# Mutations in a minibinder against the phosphohistidine phosphatase SixA

The starting design is a 70-residue minibinder that rests its β-sheet against SixA, a phosphohistidine phosphatase from Pseudomonadota. All structures and outcomes here are computed predictions, unverified by measurement.

Target sequence: MDLILWRHADAVDSSPDHLRPLSAKGVDQATRVANWLKLSLPQQHYRLIVSPALRTQSTARALSEHFETNRLLAVGGSAEDIIKASQWPHSPLPVIIVGHQPTLGQVASLLIAGQKDSWSIKKGAIWWLTYRERRDSPQVVLRAVLNPDMV

Starting binder sequence: MTEEQRYILESLRKAIQEEGAEEINAAFVTEVKGKEYAIVVFAKEGKRYHMKFLVKDGELILEKYREILN

Predicted starting complex, target first:
Amino acid sequence: MDLILWRHADAVDSSPDHLRPLSAKGVDQATRVANWLKLSLPQQHYRLIVSPALRTQSTARALSEHFETNRLLAVGGSAEDIIKASQWPHSPLPVIIVGHQPTLGQVASLLIAGQKDSWSIKKGAIWWLTYRERRDSPQVVLRAVLNPDMV
Amino acid sequence: MTEEQRYILESLRKAIQEEGAEEINAAFVTEVKGKEYAIVVFAKEGKRYHMKFLVKDGELILEKYREILN
Repeated sequence: MDLILWRHADAVDSSPDHLRPLSAKGVDQATRVANWLKLSLPQQHYRLIVSPALRTQSTARALSEHFETNRLLAVGGSAEDIIKASQWPHSPLPVIIVGHQPTLGQVASLLIAGQKDSWSIKKGAIWWLTYRERRDSPQVVLRAVLNPDMV
Repeated sequence: MTEEQRYILESLRKAIQEEGAEEINAAFVTEVKGKEYAIVVFAKEGKRYHMKFLVKDGELILEKYREILN
């Protein structure tokens, strides 16, 4: 299974929080990462699950106009709820989660290291995890970390 | 790549080699609460291991080394 954690791109510092739009920088970041994802994934052969916040919605739209909104991915949500929503470790399709810190870093640490920690994920960045079994032993491989300034 | 970054990468490679790692599942640098850490997860003999190093003054200080259970 492939799980792609995508932190929303840079957003304007405004109120109310859930309506903060992407900055001009954030729009560029989301576009660059989305273009890379389009080259790396079969078109329309993934689940895209997005937090209800405008900045996460706008980040996801750089990749596709079609995605699932899940309230459990909102600010203040739990890493455990995100993992459950993704169907980890067994989903028939790659799953892309568009969400927030610190929760995405907690998902990454829990899955990769078996222990919850607040690992840093940069705005607009993706962390690509692969679950595999080798000789009946589960492994979680960090396949890629892509920051927007790399593309 | 800076000279410090190169030294850190070489130090990580040596540490992983000395532990007899068969596969590297993850290796990266991250920041947690204003501190820089080097994180390694590797497989050996059907088990997975987590190493955490504090990155301080261009050196690696081992803070955690454990088997990942489950």

The binder's first strand runs along the target, with Asn25 making a backbone hydrogen bond to Leu142. Binder Ala26, Phe28 and Ile39 cover a hydrophobic patch formed by target Trp119, Trp127 and Leu142. Around it, binder Glu23 forms salt bridges with Arg132 and Arg134, Lys52 pairs with Asp117, and Arg66 hydrogen-bonds to the Ala113 backbone. Throughout, residues numbered up to 70 are the binder's, and those above 100 are the target's.

## p.Ile39Val/p.Lys64Arg/p.Arg66Gln

With p.Ile39Val/p.Lys64Arg/p.Arg66Gln, the binder is predicted to bind far less tightly than the starting design. Originally, Ile39 packs against Trp119, Lys64 hydrogen-bonds to Gln115, and Arg66 reaches the Ala113 backbone. The candidate cannot be placed reliably on the target, so its contacts are unknown.

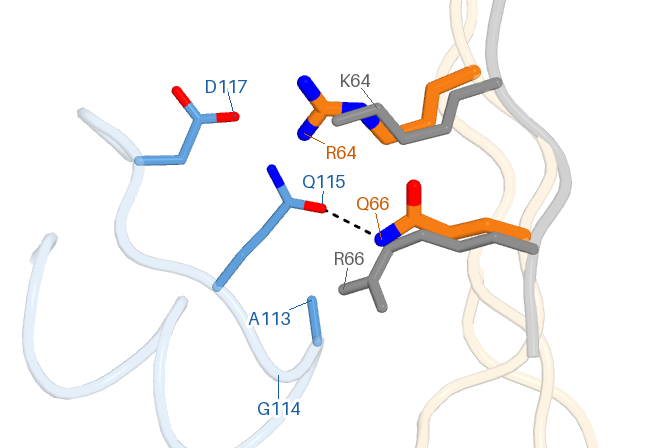
Binder p.Arg66Gln and p.Lys64Arg near Ala113, Gln115 and Asp117, with old side chains gray, new ones orange and target residues blue. Here and below, any dashes link polar atoms that lie close in one sampled model; the discussion ignores those that don't recur across predictions.

## p.His50Val/p.Lys52Tyr

Following p.His50Val/p.Lys52Tyr, the binder is expected to bind much more tightly. Val50 packs against Ala113, as histidine did. Tyr52 replaces the Asp117 salt bridge with hydrogen bonds and packing to both Asp117 and Trp119. A ring bearing a hydroxyl plausibly suits this partly polar, partly aromatic spot, although neither mutation is tested alone. Both are carried forward.

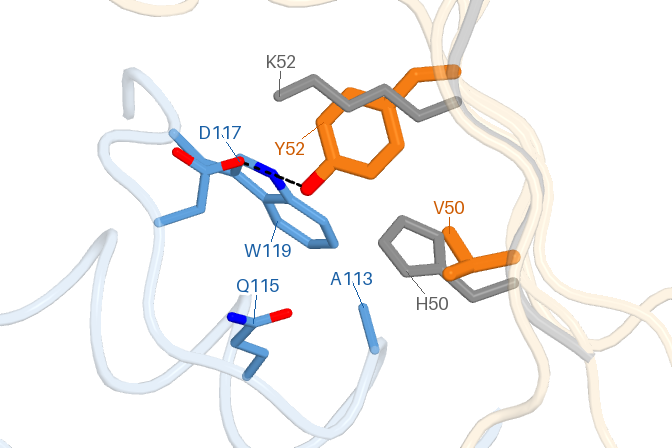
Binder p.Lys52Tyr and p.His50Val beside target Ala113, Asp117 and Trp119.

## p.Glu19Arg/p.Asn25Leu/p.Phe28Leu

Modelled in complex with the target, the p.Glu19Arg/p.Asn25Leu/p.Phe28Leu variant is seemingly a stronger binder. Leu25 keeps the backbone bond to Leu142 and adds packing against Gln139, while Leu28 touches the same hydrophobic residues as phenylalanine. Helix position 19 has no persistent contact before or after. The gain may reflect a closer fit along the first strand, and all three mutations join the best design so far.

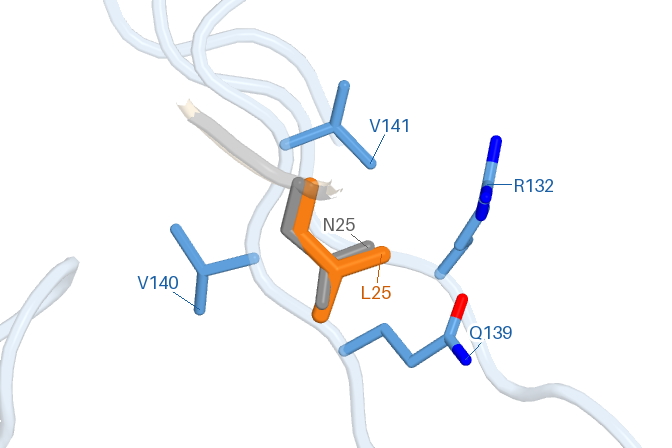
Binder p.Asn25Leu near target Arg132, Gln139 and Val141.

## p.Leu25Asn/p.Leu28Lys/p.Ala43Ser

In silico, p.Leu25Asn/p.Leu28Lys/p.Ala43Ser should lower affinity sharply, and no dependable complex emerges. Asn25 was tolerated earlier, and Ala43 only grazes Gln139. The likeliest cause is therefore Lys28, which would bury a charge where leucine meets Trp119, Trp127 and Leu142.

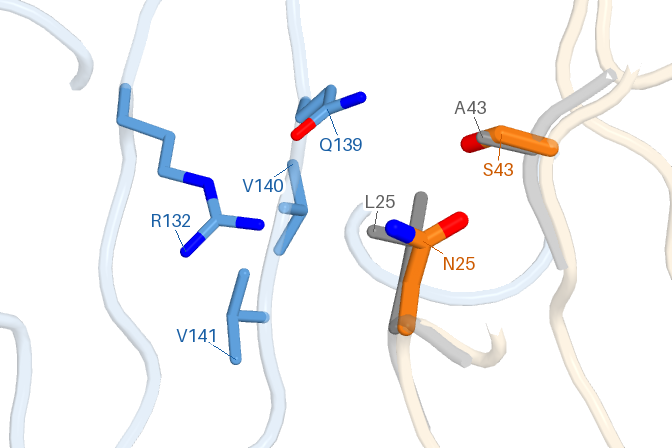
Binder p.Leu25Asn and p.Ala43Ser, overlaid on the earlier pose, near target Gln139 and Val141.

## p.Arg66Glu

The p.Arg66Glu mutation compromises predicted affinity. Arginine hydrogen-bonds to the Ala113 backbone and Gln115, whereas glutamate merely brushes Gln115. This site appears to favor a long hydrogen-bond donor, and a carboxylate cannot donate to a backbone carbonyl.

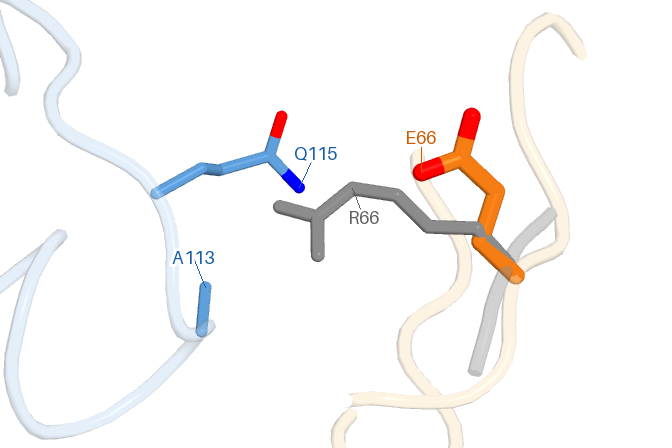
Binder p.Arg66Glu beside target Ala113 and Gln115.

## p.Leu28Tyr/p.Glu31Asp/p.Ile68Val

Relative to the best design so far, p.Leu28Tyr/p.Glu31Asp/p.Ile68Val makes the computed interaction much weaker. Asp31 retains the backbone bonds to Ser120, and Val68 still meets Ala113. Tyr28, however, leaves Trp119 and Leu142 to lie against Trp127 and Val145, and Thr30 also loses its packing on Trp119. Since phenylalanine fitted at position 28, the added hydroxyl is a plausible cause.

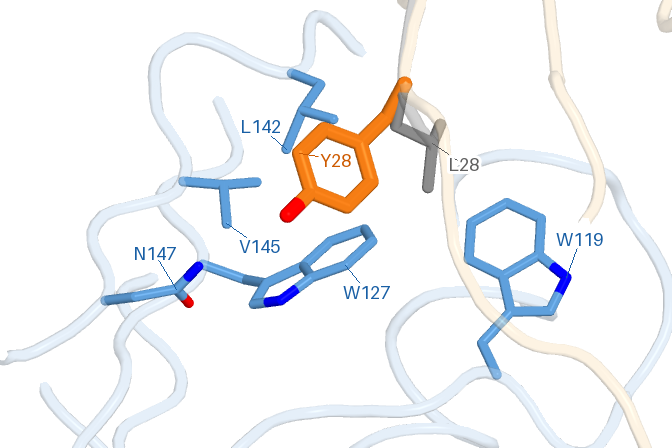
Binder p.Leu28Tyr among target Trp119, Trp127, Leu142 and Val145.

## p.Glu31Thr/p.Val32Ser/p.Ile68Tyr

With p.Glu31Thr/p.Val32Ser/p.Ile68Tyr, the modelled binder appears to bind less tightly. Thr31 preserves the backbone bonds to Ser120, and Tyr68 extends beyond Ala113 to hydrogen-bond with the Leu110 and Leu111 backbones. The small, polar Ser32 gives up valine's packing against Trp119, which may outweigh those additions.

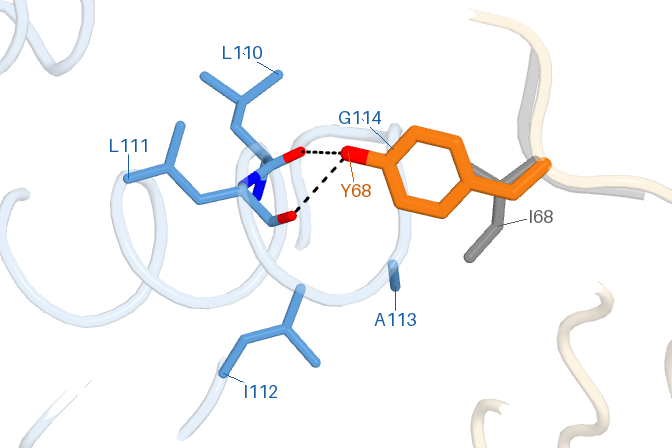
Binder p.Ile68Tyr alongside target Leu110, Leu111, Ile112 and Ala113.

## p.Lys33Met/p.Tyr52Val/p.Arg66Ile

Following p.Lys33Met/p.Tyr52Val/p.Arg66Ile, the binder is expected to bind far less tightly, and its position on the target is uncertain. Lys33 previously lay against Ser118. Valine and isoleucine cannot supply the side-chain hydrogen bonds of Tyr52 and Arg66, so the candidate probably loses its hold on both Asp117 and Ala113.

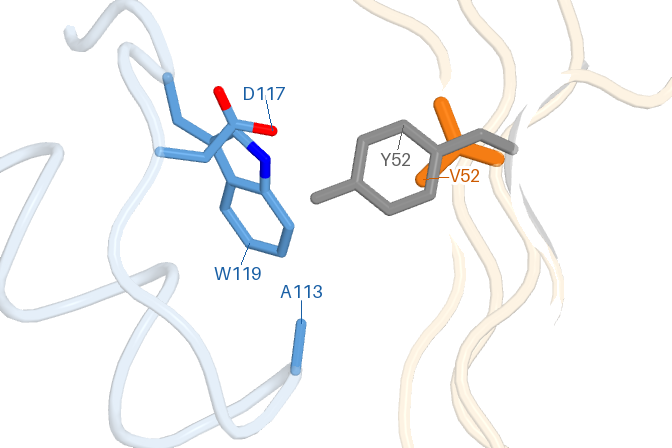
Binder p.Tyr52Val, overlaid on the earlier pose, near target Asp117 and Trp119.

## p.Glu23Lys/p.Ala27Asn/p.Arg48Tyr

The modelled p.Glu23Lys/p.Ala27Asn/p.Arg48Tyr variant is seemingly a much weaker binder. Tyr48 keeps arginine's bond to the Pro138 backbone and adds one to Ser137, while Asn27 loses a marginal contact with Leu142. Lys23 replaces the Arg132 salt bridge with a positive charge close to Arg132 and Arg134, making repulsion the most likely explanation.

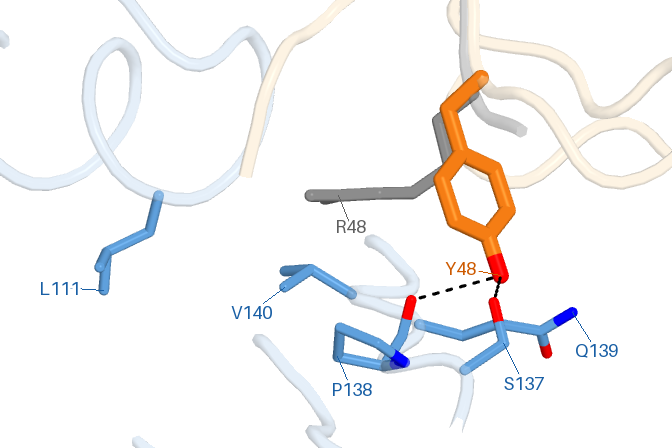
Binder p.Arg48Tyr beside target Ser137, Pro138 and Gln139.

## p.Leu12Lys

In silico, p.Leu12Lys should raise affinity. Position 12 lies in the binder's helix, and neither side chain contacts the target consistently, so the contacts do not explain the gain. The mutation is carried forward.

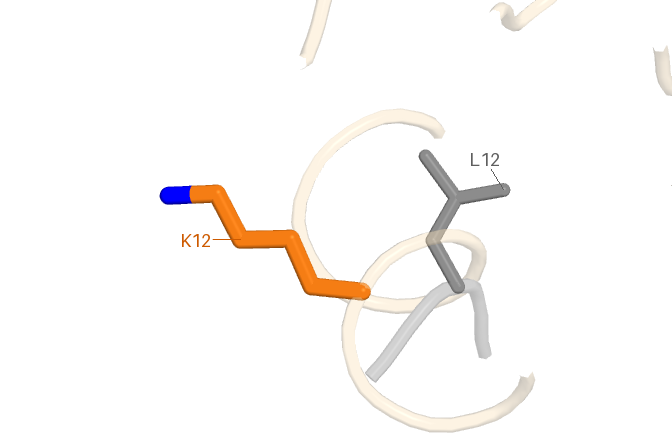
Binder p.Leu12Lys, with no target residue close enough to be drawn.

## p.Leu25Ile/p.Ile39Val

The p.Leu25Ile/p.Ile39Val pair severely compromises predicted affinity. Ile25 keeps the backbone bond to Leu142 but no longer packs against Gln139, and Arg48 loses its bond to Pro138. Val39 still reaches Trp119. Altered branching at position 25 or a shorter side chain at 39 could loosen the fit, but their effects cannot be separated.

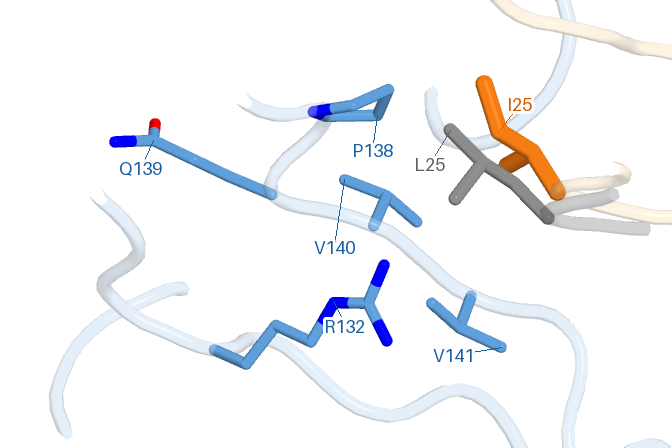
Binder p.Leu25Ile near target Pro138, Gln139 and Val141.

## p.Ala27Asn/p.Gly46Ala

Relative to the best design so far, p.Ala27Asn/p.Gly46Ala makes the computed interaction weaker. Asn27 again loses the faint Leu142 contact, while Ala46 gains a backbone hydrogen bond to Ser137, which glycine only skims. These small shifts do not clearly account for the result.

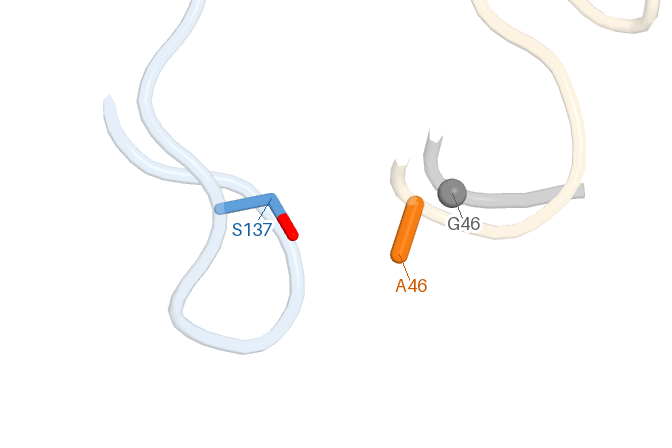
Binder p.Gly46Ala beside target Ser137.

## p.Ala26Phe/p.Val41Asn/p.Ile68Leu

With p.Ala26Phe/p.Val41Asn/p.Ile68Leu, the binder is predicted to bind far less tightly, and no reliable placement is found. The original residues pack against Leu142, Ile112 and Ala113, respectively. Phenylalanine may be too bulky for position 26, and Asn41 would bring a polar amide against hydrophobic Ile112.

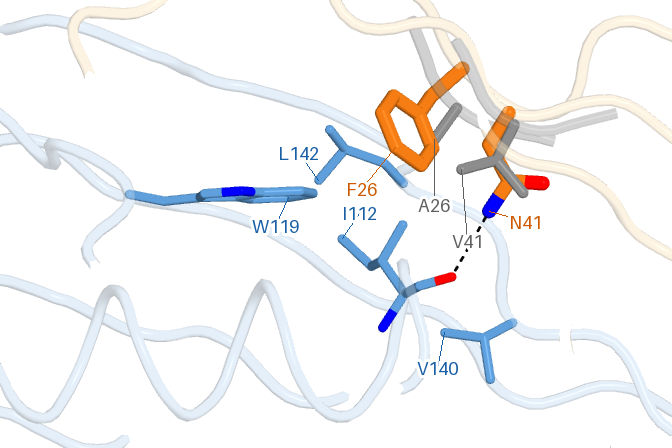
Binder p.Ala26Phe and p.Val41Asn near target Ile112, Trp119 and Leu142.

## p.Ala26Glu/p.Leu28Tyr

Following p.Ala26Glu/p.Leu28Tyr, the binder is expected to bind much less tightly, again without a trustworthy pose. Both original residues pack against Leu142. A larger, charged side chain and a hydroxyl-bearing ring are probably poor partners for this nonpolar surface.

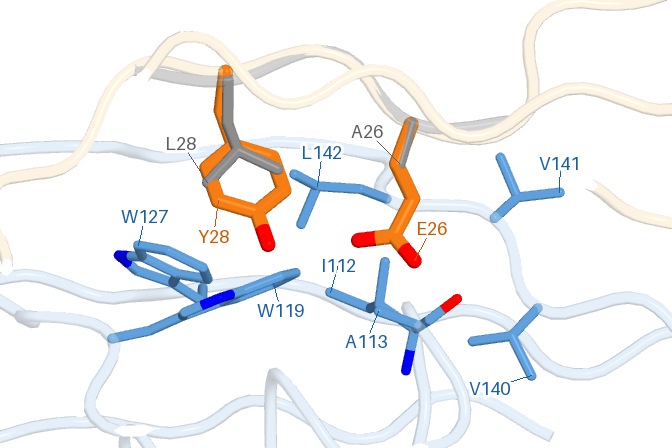
Binder p.Leu28Tyr and p.Ala26Glu, overlaid on the earlier pose, near target Trp119, Trp127 and Leu142.

## p.Ala26Met

The p.Ala26Met variant, modelled with the target, is seemingly a far weaker binder. Methionine reaches Ile112 and Val141 as well as Leu142, but the neighboring Leu25 loses its backbone bond to Leu142 and its Gln139 packing. The Glu23 salt bridge to Arg132 also disappears. The extra bulk probably pries the strands apart, an explanation that also fits phenylalanine and glutamate here.

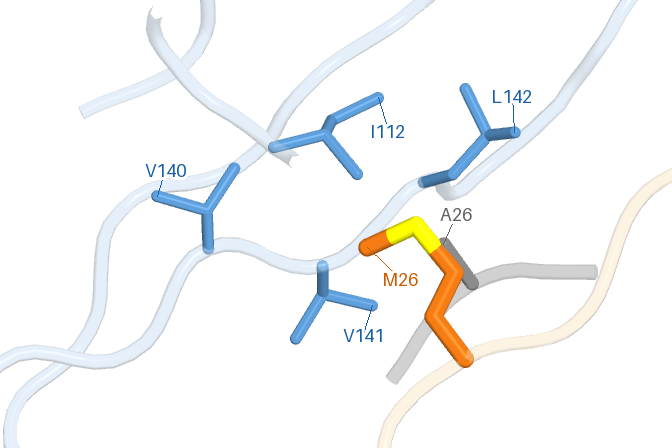
Binder p.Ala26Met among target Ile112, Val141 and Leu142.

## p.Leu25His/p.Arg66Gln

In silico, p.Leu25His/p.Arg66Gln should lower affinity substantially. His25 keeps leucine's contacts and adds Val141, while Arg48 shifts its hydrogen bond from the Pro138 backbone to that of Ile112. Gln66 bonds to Gln115 but no longer to the Ala113 backbone. That loss recalls p.Arg66Glu, although histidine may also contribute.

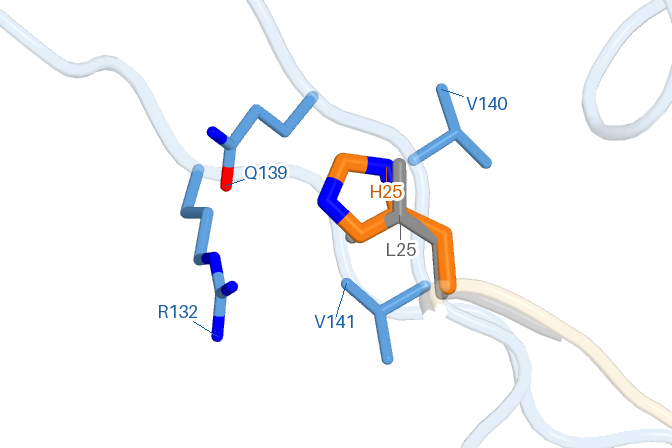
Binder p.Leu25His near target Arg132, Gln139 and Val141.

## p.Glu18Leu/p.Glu22Asp

The p.Glu18Leu/p.Glu22Asp pair leaves predicted affinity about the same. Neither position holds a lasting target contact before or after, which is consistent with the neutral result. The mutations are not retained.

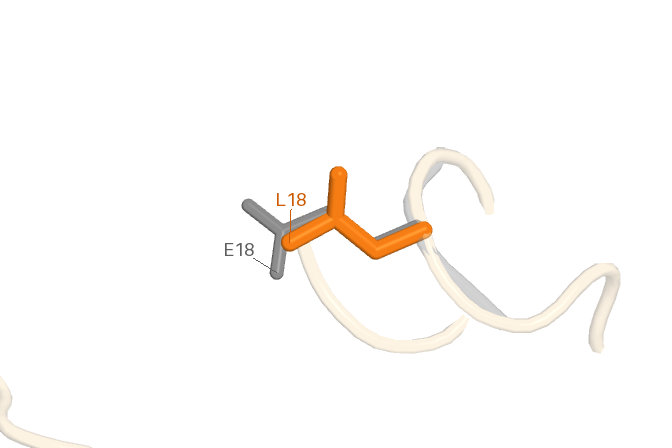
Binder p.Glu18Leu, with no target residue close enough to be drawn.

## The resulting design and what SixA favors

The overall best design carries p.Leu12Lys/p.Glu19Arg/p.Asn25Leu/p.Phe28Leu/p.His50Val/p.Lys52Tyr. It is predicted to bind far more tightly than the starting design, with a confidently modelled interface.

Final binder sequence: MTEEQRYILESKRKAIQERGAEEILAALVTEVKGKEYAIVVFAKEGKRYVMYFLVKDGELILEKYREILN

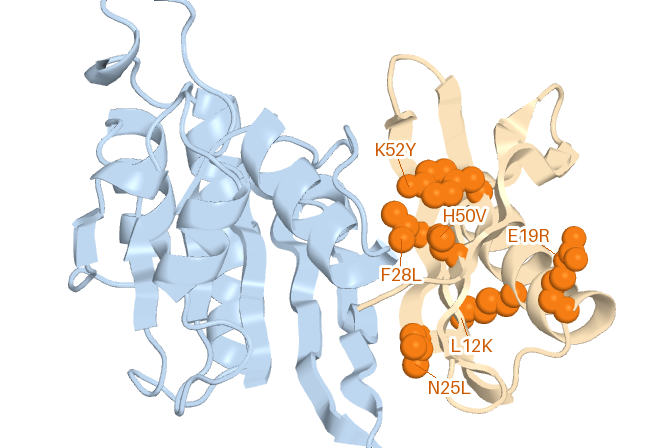
The final complex, with the target pale blue, the binder pale orange and side chains that differ from the start as orange spheres.

The predictions favor a binder strand held close to the target by backbone hydrogen bonds, from position 25 to Leu142 and from position 31 to Ser120. Position 26 should stay small, as alanine. Leucine is favored at 25 and 28, while Val32 and Ile39 cover Trp119 and Val41 meets Ile112. Around this hydrophobic center, the best design places an acid at 23 opposite Arg132 and Arg134, tyrosine at 52 against Asp117 and Trp119, and arginine at 66 to reach the Ala113 backbone.

Single mutations argue most directly against bulk at position 26 and an acid at 66. Combined mutations also suggest avoiding a positive charge at 23 and polar groups at 28, 32 and 41. In these models, added contacts do not compensate for disturbing the strand pairing or the packing around Trp119 and Leu142.